# A nanobody interface on a Sphingomonadales transcription elongation factor

The starting design was a 125-residue nanobody that sat against a transcription elongation factor from Sphingomonadales, mainly through its CDR3 loop.

Target sequence: MAGLAGINPEPATTAADVARGVCRLFAQQGLVAIPEVSLPNGRRTDLTAIDAKGRITIVEIKVSRADLHGDGKWPDYCDWCDRFYWALASGLDPAILETEGYRRETSGLIVADRYGAAVVREAASCNIAPARRKAELLRIGRLAMRRSMVAADPELAVGWNEG

Starting nanobody: DVQLVESGGGLVQPGGSLRLSCAASGRGFRDLTMGWFRQAPGKAREFVVAIFLNDTTKDAVSLEGRFTISRDNAKNTVYLQINSLRPEDTAVYYCASVYFLSELRRITPSLFNYWGQGTLVTVSS

This is the structural model for those sequences.
């Protein structure tokens, strides 16, 4: 019996695809974002976004079921942002985070492909200290400006420390 | 996972109307993008209409608005309303779904993970 000939599996949605879709959603909401922000606690975000009022959103991207098994340390991000979201690649069942013991009272959930994203669960507010938010905004702003300078002139990267 | 069961197919006369149903089982129905596809004998499976998480819809322009999708979240069911039926609408109609799809994408069958078995619609004089 012939199967459904000519239907090829869609290529897997990558972390870059998810980031692109999430950034499109954020832009529609008035946020701007940069990738891969190192935090003083030793973690690195997949995306860090800020809105016009200086509120910070951190996003962690998951693109496979294997990604979903390992990370009980997401509360460490809540000390560094106003809202925290998981972003799940298109095609993955969002309920996995709730049925596998990863249910979190404060984390949100976004689903995305490379063309856009949707919020499935809204994040609750984390309680970032106001002084920490101000310091983080400055640090994030300087990181973004440095990256922009290096993109225009890669020789600037040779003399800079990111510590 | 998600199982989809179509119903409502059958024999209809040209100019008639028909409503197909697709019942989804499992949790997370509201998180699914739902669509209808069809496959006529000797042809490739083609996109008919989809409904997205925000309840906006997108249809194939070539079908001239004769095909309308709706969903009933309380019943975990999507419907396909087909009006002004023509003989060329004779096909097996498939319900399909995927957890999230941006409405900006070109819709193809390869984007959908879950499929029903199909229901036959025959339009004959």
């Amino acid at each position: 019996m012939a199967g459904l000939a000519g239907i090829n599996p869609e290529p897997a949605t990558t972390a870059a695809d998810v980031a692109r879709g999430v950034c499109r959603l954020f832009a529609q909401q008035g946020l701007v974002a940069i990738p891969e922000v190192s935090l003083p606690n030793g973690r690195r975000t997949d995306l860090t976004a800020i809105d016009a009022k200086g509120r910070i959103t951190i996003v962690e991207i998951k693109v496979s079921r294997a990604d979903l098994h390992g990370d009980g340390k997401w509360p460490d991000y809540c000390d560094w942002c106003d809202r925290f979201y998981w972003a799940l690649a298109s095609g993955l069942d969002p309920a996995i985070l709730e049925t596998e013991g990863y249910r979190r009272e404060t984390s949100g959930l976004i689903v995305a492909d490379r063309y856009g994203a949707a919020v499935v669960r809204e994040a609750a507010s984390c309680n970032i200290a106001p002084a920490r938010r101000k310091a983080e905004l400055l640090r994030i702003g300087r990181l973004a400006m440095r990256r922009s300078m290096v993109a225009a002139d890669p020789e600037l990267a040779v003399g800079w420390n990111e510590g | 996972d998600v199982q989809l069961v179509e119903s409502g197919g059958g024999l209809v006369q040209p100019g008639g109307s028909l409503r197909l149903s697709c019942a989804a089982s499992g949790r997370g129905f509201r998180d699914l993008t739902m669509g209808w596809f069809r496959q006529a004998p000797g042809k490739a499976r083609e996109f008919v209409v989809a409904i997205f998480l925000n309840d906006t819809t997108k249809d194939a322009v070539s079908l001239e608005g004769r095909f309308t999708i709706s969903r009933d979240n309380a019943k975990n069911t999507v419907y396909l309303q087909i009006n002004s039926l023509r003989p060329e609408d004779t096909a097996v109609y498939y319900c399909a779904s995927v957890y999230f799809l941006s409405e900006l994408r070109r819709i193809t069958p390869s984007l959908f993970n879950y499929w029903g078995q199909g229901t036959l619609v025959t339009v004959s004089s």

Residues are numbered sequentially along each chain, not by an antibody scheme. The nanobody's Tyr99 lay along the target's Gly91–Pro94 segment, Phe100 covered strand residues between Val111 and Ala118, and Arg105 formed salt bridges with the target's Glu10 and Asp113. Its Asp31, in CDR1, met target Pro94.

All structures and effects on binding described here were computed, by judging predicted interfaces, and none was measured. Each mutant of the nanobody was compared with the parent sequence, the best design up to that point.

## CDR3 against the target's loop and strands

The first mutant combined Tyr99→Val and Pro109→Met. The tyrosine had hydrogen-bonded to target Gly91 and Asp93, and the proline had rested on target Ile7. The pair was predicted to weaken binding greatly, and no reliable pose emerged. Valine may be too short to cover the loop, although the two edits were not separated.

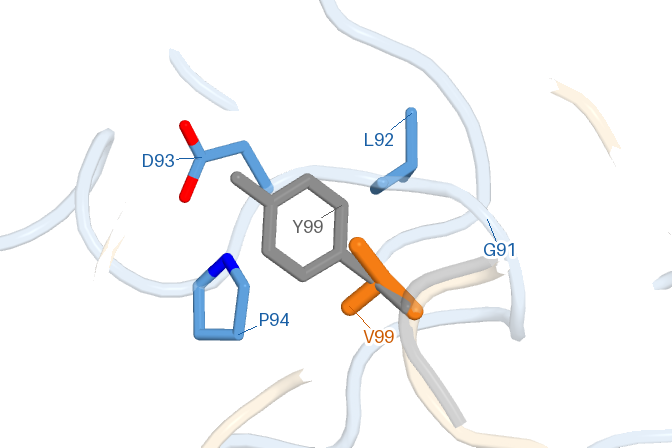
Tyr99→Val overlaid on the parent pose near target Gly91–Pro94, with the old side chain gray, the new one orange and target residues blue. In every panel, a dashed line is a polar contact in that particular model; some don't hold up in repeat predictions, and the text doesn't count them.

Val98→Ile altered a residue grazing target Ser90 and Gly91, while Phe100→Ile replaced the ring lying across the strands. Together they were predicted to be severely damaging, leaving the pose uncertain. A branched side chain may substitute poorly for a flat ring on this surface.

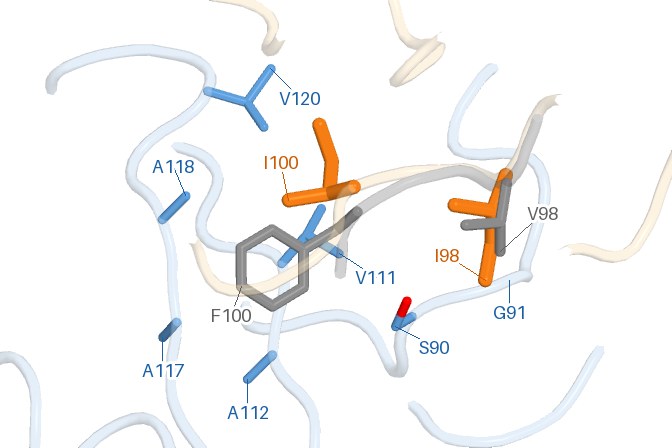
Phe100→Ile and Val98→Ile near target Ser90, Gly91, Val111 and Ala118.

Ser102→Asp changed a residue that touched target Tyr115 and bonded through its backbone to target Asp113. Predicted binding weakened sharply, with no dependable pose. The new carboxylate was probably repelled by that of Asp113.

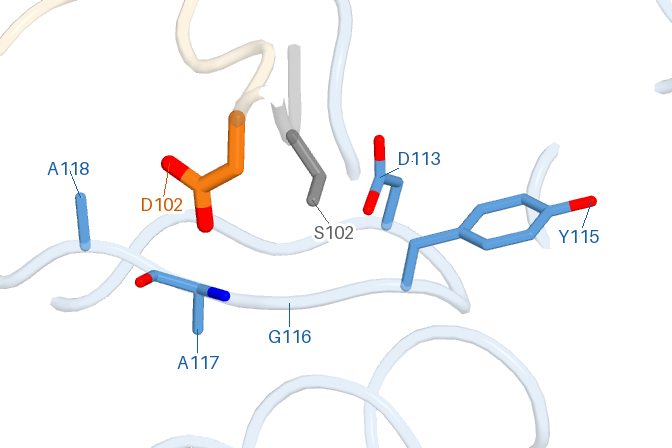
Ser102→Asp overlaid on the parent pose beside target Asp113 and Tyr115.

Tyr99→Arg with Phe100→Ser replaced both the ring on the target's loop and the ring on its strands. A large loss of binding was predicted, and the nanobody could not be placed with confidence. Any attraction between arginine and target Asp93 apparently failed to repay the lost nonpolar contact.

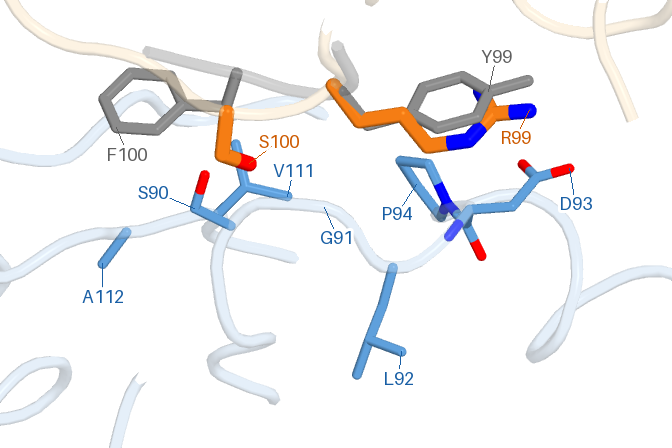
Phe100→Ser and Tyr99→Arg overlaid on the parent pose near target Ser90–Pro94 and Val111.

Phe100→Asp, at the strand contact, came with Asn113→Ser, at a nanobody residue that only brushed target Gly91. This mutant was predicted to be highly damaging and had no settled pose. Aspartate would bring negative charge onto a largely nonpolar patch bordered by the target's own Asp113.

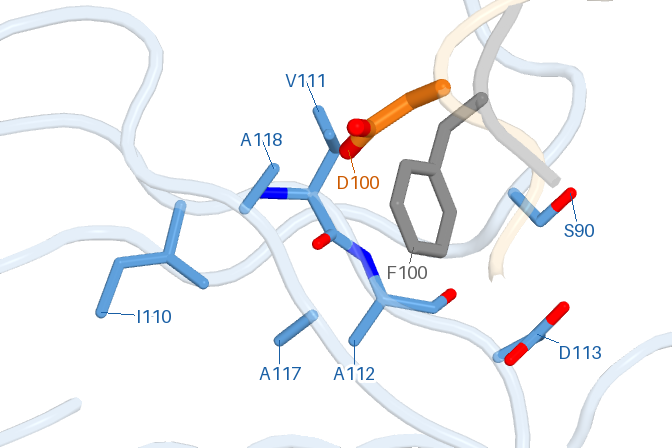
Phe100→Asp overlaid on the parent pose near target Val111, Asp113 and Ala118.

Leu53→Pro changed a CDR2 residue in marginal contact with target Ala118, and Tyr99→Phe removed the hydroxyl bonded to target Asp93. The combination was predicted to weaken binding substantially, without a credible pose. Either a proline-distorted CDR2 or the missing hydrogen bond could have been responsible.

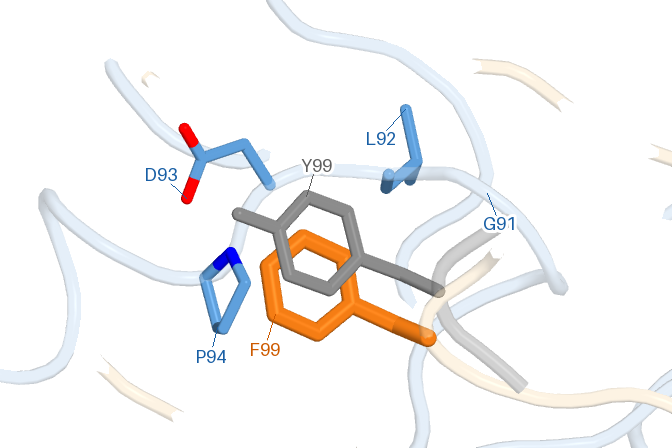
Tyr99→Phe beside target Gly91–Pro94.

## The target's helix and the neighboring strands

Asp31→Leu replaced the CDR1 acid resting on target Pro94. The edit was predicted to be advantageous, and the mutant became the parent sequence. Leucine kept Pro94 and reached target Val120, while the nanobody's Asn113 gained a hydrogen bond to the Gly91 backbone. A hydrocarbon side chain probably suited this nonpolar spot better than an acid close to target Glu98.

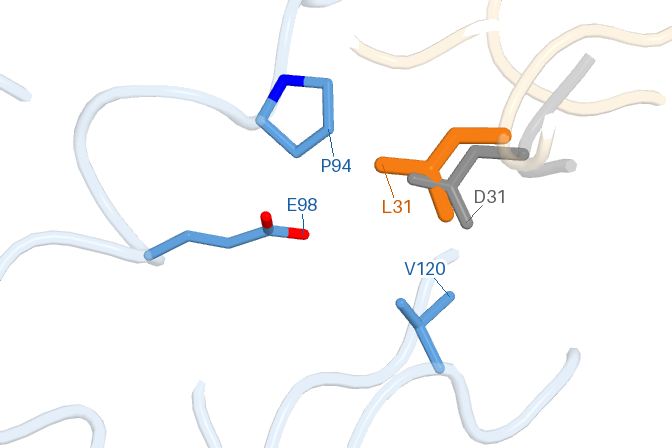
Asp31→Leu near target Pro94, Glu98 and Val120.

Leu53→Trp enlarged a residue now skimming target Val111 and Val120, and Phe100→Lys put a flexible cation in place of the ring on the strands. Binding was predicted to weaken drastically, and no trustworthy pose was found. Crowding by tryptophan and burial of the lysine charge were both plausible causes.

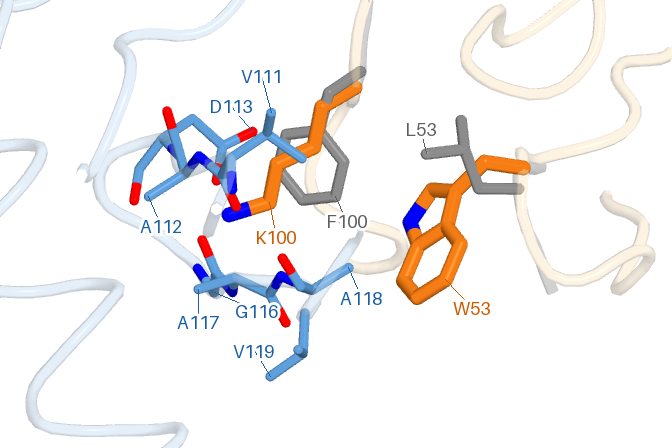
Phe100→Lys and Leu53→Trp overlaid on the parent pose near target Val111–Asp113 and Gly116–Val119.

Leu31→Phe, over target Pro94 and Val120, was combined with Leu104→Gly and Arg106→Pro. Leu104 had lightly touched target Arg24 and Tyr115, whereas Arg106 had no steady partner. The three edits were predicted to strengthen binding and were carried forward. Phenylalanine added contact with target Glu98, and neither new CDR3 residue held a lasting contact. Ser102 gained a hydrogen bond to target Asp113, while the nanobody's Asn113 lost its bond to Gly91. Broader coverage of the helix or a reshaped CDR3 could explain the gain.

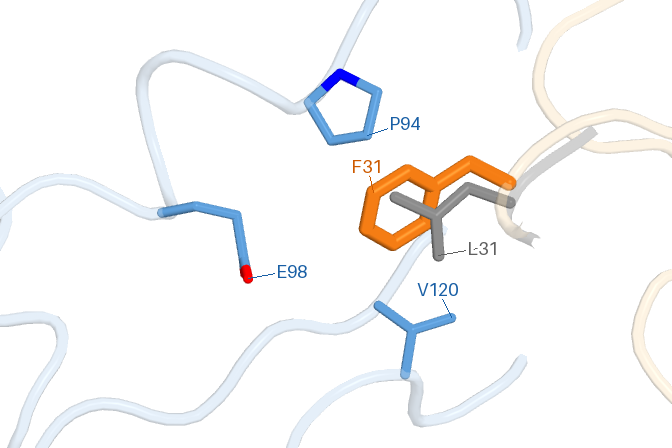
Leu31→Phe near target Pro94, Glu98 and Val120.

## CDR3 from the target's N-terminal loop to Tyr115

Ser110→Thr added a methyl group to a residue bonded to target Glu10 through both backbone and side chain. It was predicted to be tolerated, with no clear gain, so the parent sequence stood. Threonine kept the side-chain bond and touched target Ile7 and Asn8 but lost the backbone bond, perhaps an even trade.

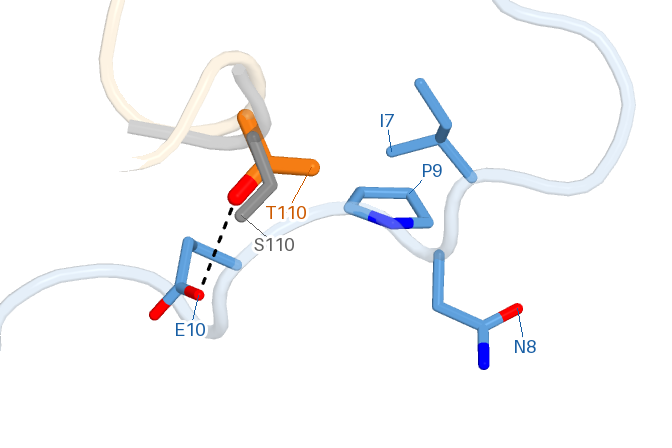
Ser110→Thr beside target Ile7–Glu10.

Ser102→Thr, Ser110→Thr and Leu111→Tyr enlarged one residue bonded to target Asp113 and two lying against target Glu10. The set was predicted to weaken binding. Yet the main contacts survived, Thr102 gained a bond to the target's Gly116 backbone, and Tyr99 gained one to target Ser90. The contacts therefore did not explain the decline.

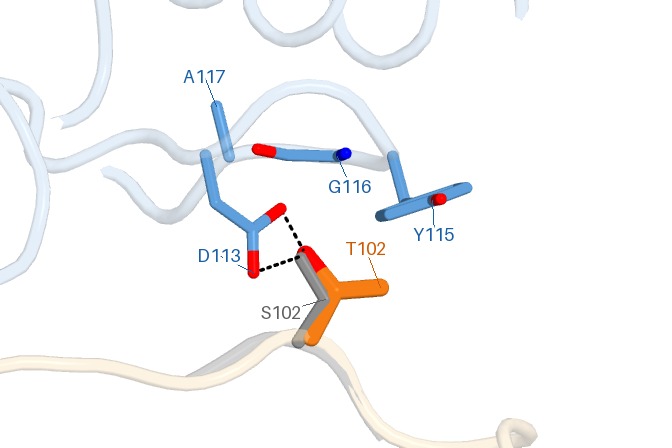
Ser102→Thr near target Asp113, Tyr115 and Gly116.

Tyr99→Phe was then made alone, in a parent sequence whose tyrosine lay along target Gly91–Pro94 but no longer bonded to Asp93. Predicted binding was essentially unchanged, and the edit was not retained. Phenylalanine preserved the loop contacts and the backbone bond to Gly91. The hydroxyl thus seemed dispensable here, which cast suspicion on Leu53→Pro in the earlier pairing, although the background had differed.

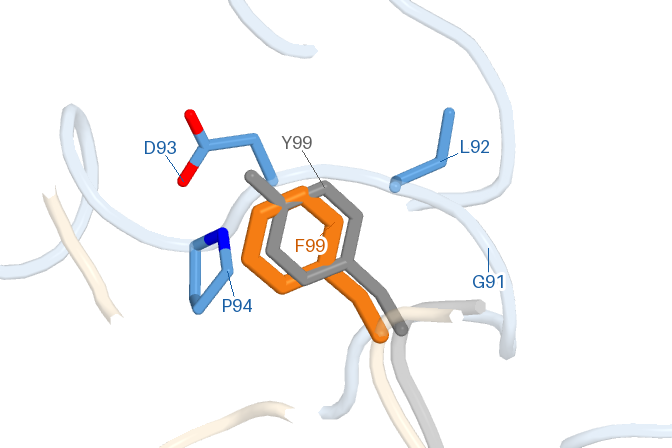
Tyr99→Phe against target Gly91, Leu92, Asp93 and Pro94.

Phe100→Tyr added a hydroxyl to the ring on the strands, and Ser102→Pro replaced the serine bonded to target Asp113. The pair was predicted to be very damaging and yielded no convincing pose. Proline lacks an amide hydrogen and restricts the backbone, so it may have broken the link to Asp113.

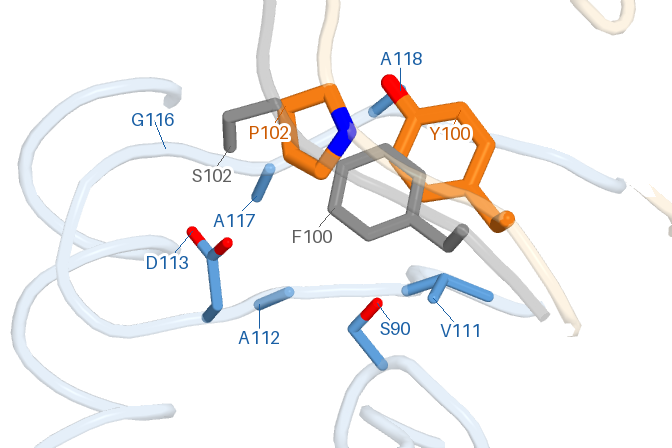
Phe100→Tyr and Ser102→Pro near target Val111–Asp113 and Gly116–Ala118.

Phe100→Tyr was next paired with Ser102→Tyr, at the same strand and Asp113 contacts. This too was predicted to weaken binding, though less severely. Tyr100 kept the ring's contacts and bonded to the backbone of target Gly116 and Ala117. Tyr102 kept the backbone bond to Asp113 but lost the side-chain one, and Ser110 sat less closely against target Glu10. Bulk at position 102 or the cost of burying the Tyr100 hydroxyl may have outweighed the new bonds.

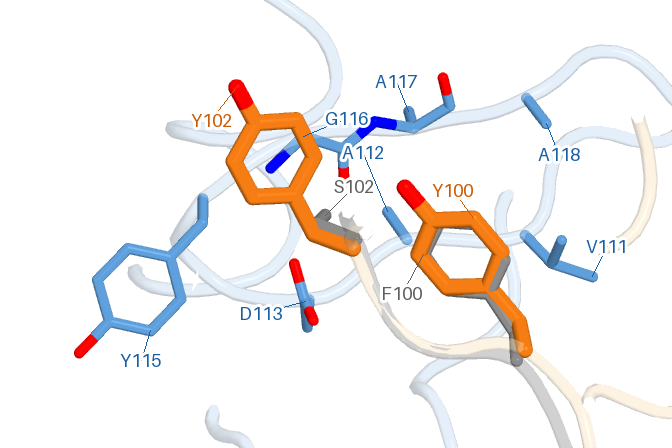
Phe100→Tyr and Ser102→Tyr near target Asp113, Tyr115, Gly116 and Ala117.

Leu101→Ala shortened a residue grazing target Ser90 and Asp113, while Ser102→Gly removed the side chain beside target Asp113, Tyr115 and Gly116. Stronger binding was predicted, and both edits entered the parent sequence. Gly102 retained only the backbone bond to Asp113, and Ser110 lost its close fit against Glu10. Elsewhere, the nanobody's Arg27 formed a salt bridge with target Asp93, Arg105 bonded to target Ser90, and Pro106 met target Tyr115. The smaller residues may have let CDR3 settle differently, though their separate contributions were unknown.

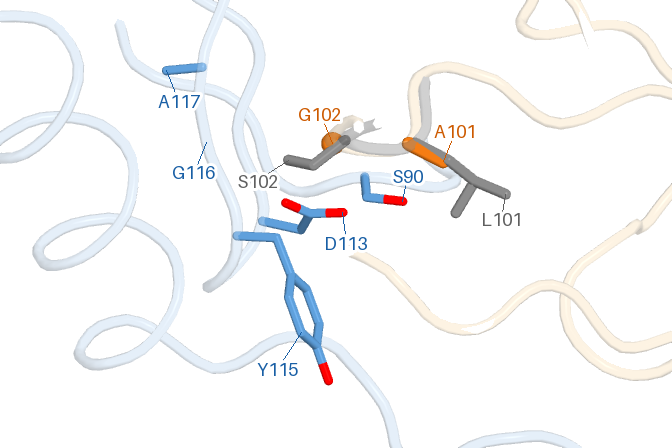
Ser102→Gly and Leu101→Ala near target Ser90, Asp113 and Tyr115.

## The acidic residues around the nonpolar patch

Arg30→Gly, Phe31→Ile and Arg105→Glu were introduced together. Arg30 had paired with target Glu98 and bonded to the Val120 backbone, Phe31 had covered target Pro94, and Arg105 had bridged target Glu10 and Asp113. The predicted weakening was large, with no secure pose. Removing these salt bridges and placing glutamate between acids probably both hurt.

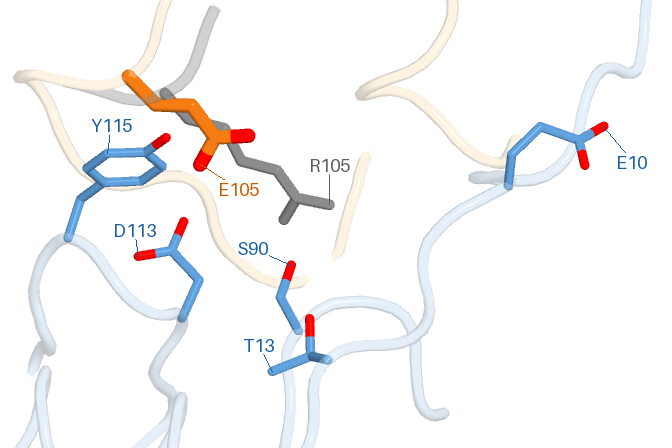
Arg105→Glu near target Glu10, Ser90, Asp113 and Tyr115.

Another mutant joined Arg30→Tyr, at the bridge to target Glu98, with Ala101→Asn and Asn113→Gln, at residues in faint contact with target Asp113 and Gly91, respectively. It was predicted to be strongly damaging, and its placement was unresolved. Tyrosine could not replace the positive charge, and asparagine may have crowded CDR3.

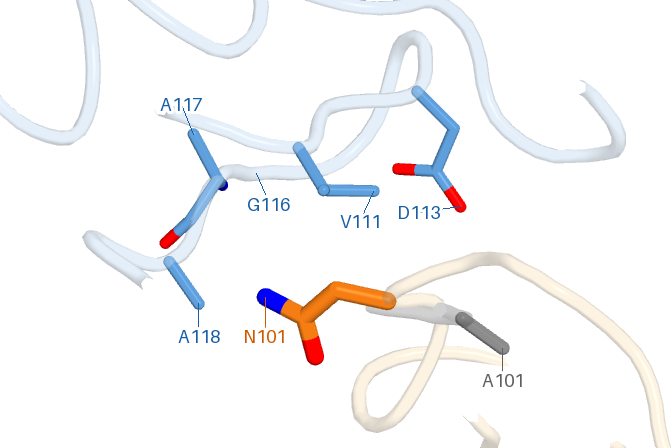
Ala101→Asn near target Val111, Asp113 and Gly116.

Arg30→Ser and Phe100→Ser shortened the side chains facing target Glu98 and the strands. Binding was predicted to weaken steeply, again without a reliable pose. Serine could presumably supply neither the charge of the first nor the nonpolar surface of the second.

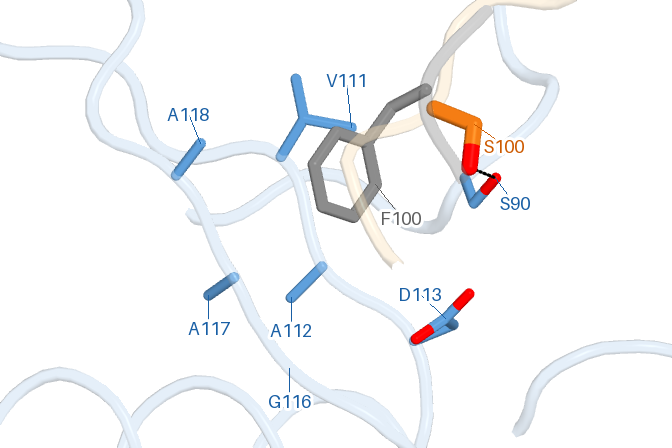
Phe100→Ser near target Ser90, Val111–Asp113 and Gly116–Ala118.

## The interface as a whole

The best design carried Asp31→Phe, Leu101→Ala, Ser102→Gly, Leu104→Gly and Arg106→Pro. Its interface was modelled with confidence, and it was predicted to bind far more strongly than the starting nanobody.

Final nanobody: DVQLVESGGGLVQPGGSLRLSCAASGRGFRFLTMGWFRQAPGKAREFVVAIFLNDTTKDAVSLEGRFTISRDNAKNTVYLQINSLRPEDTAVYYCASVYFAGEGRPITPSLFNYWGQGTLVTVSS

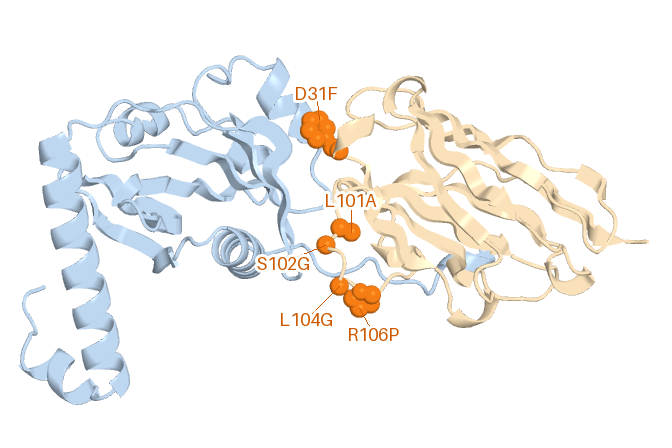
The final complex, with the target pale blue, the nanobody pale orange and side chains that differ from the start as orange spheres.

The predictions favored a binder with an aromatic core: Phe100 on the target's Val111–Ala118 strands, tyrosine or phenylalanine at position 99 along target Gly91–Pro94, and a large nonpolar residue at position 31 over target Pro94 and Val120. Around this core they favored positive charge, with Arg27 facing target Asp93, Arg30 facing Glu98, and Arg105 between Glu10 and Asp113. Small residues suited positions 101 and 102, preserving the backbone bond to target Asp113, and the Gly104 and Pro106 pair accompanied a predicted gain.

The predictions disfavored acids near target Asp113, proline or bulk at binder position 102, proline or tryptophan at position 53, and any tested replacement of Phe100 or Arg30. Most of these edits came in combinations, and only Ser102→Asp was shown to be damaging on its own in the computed comparisons.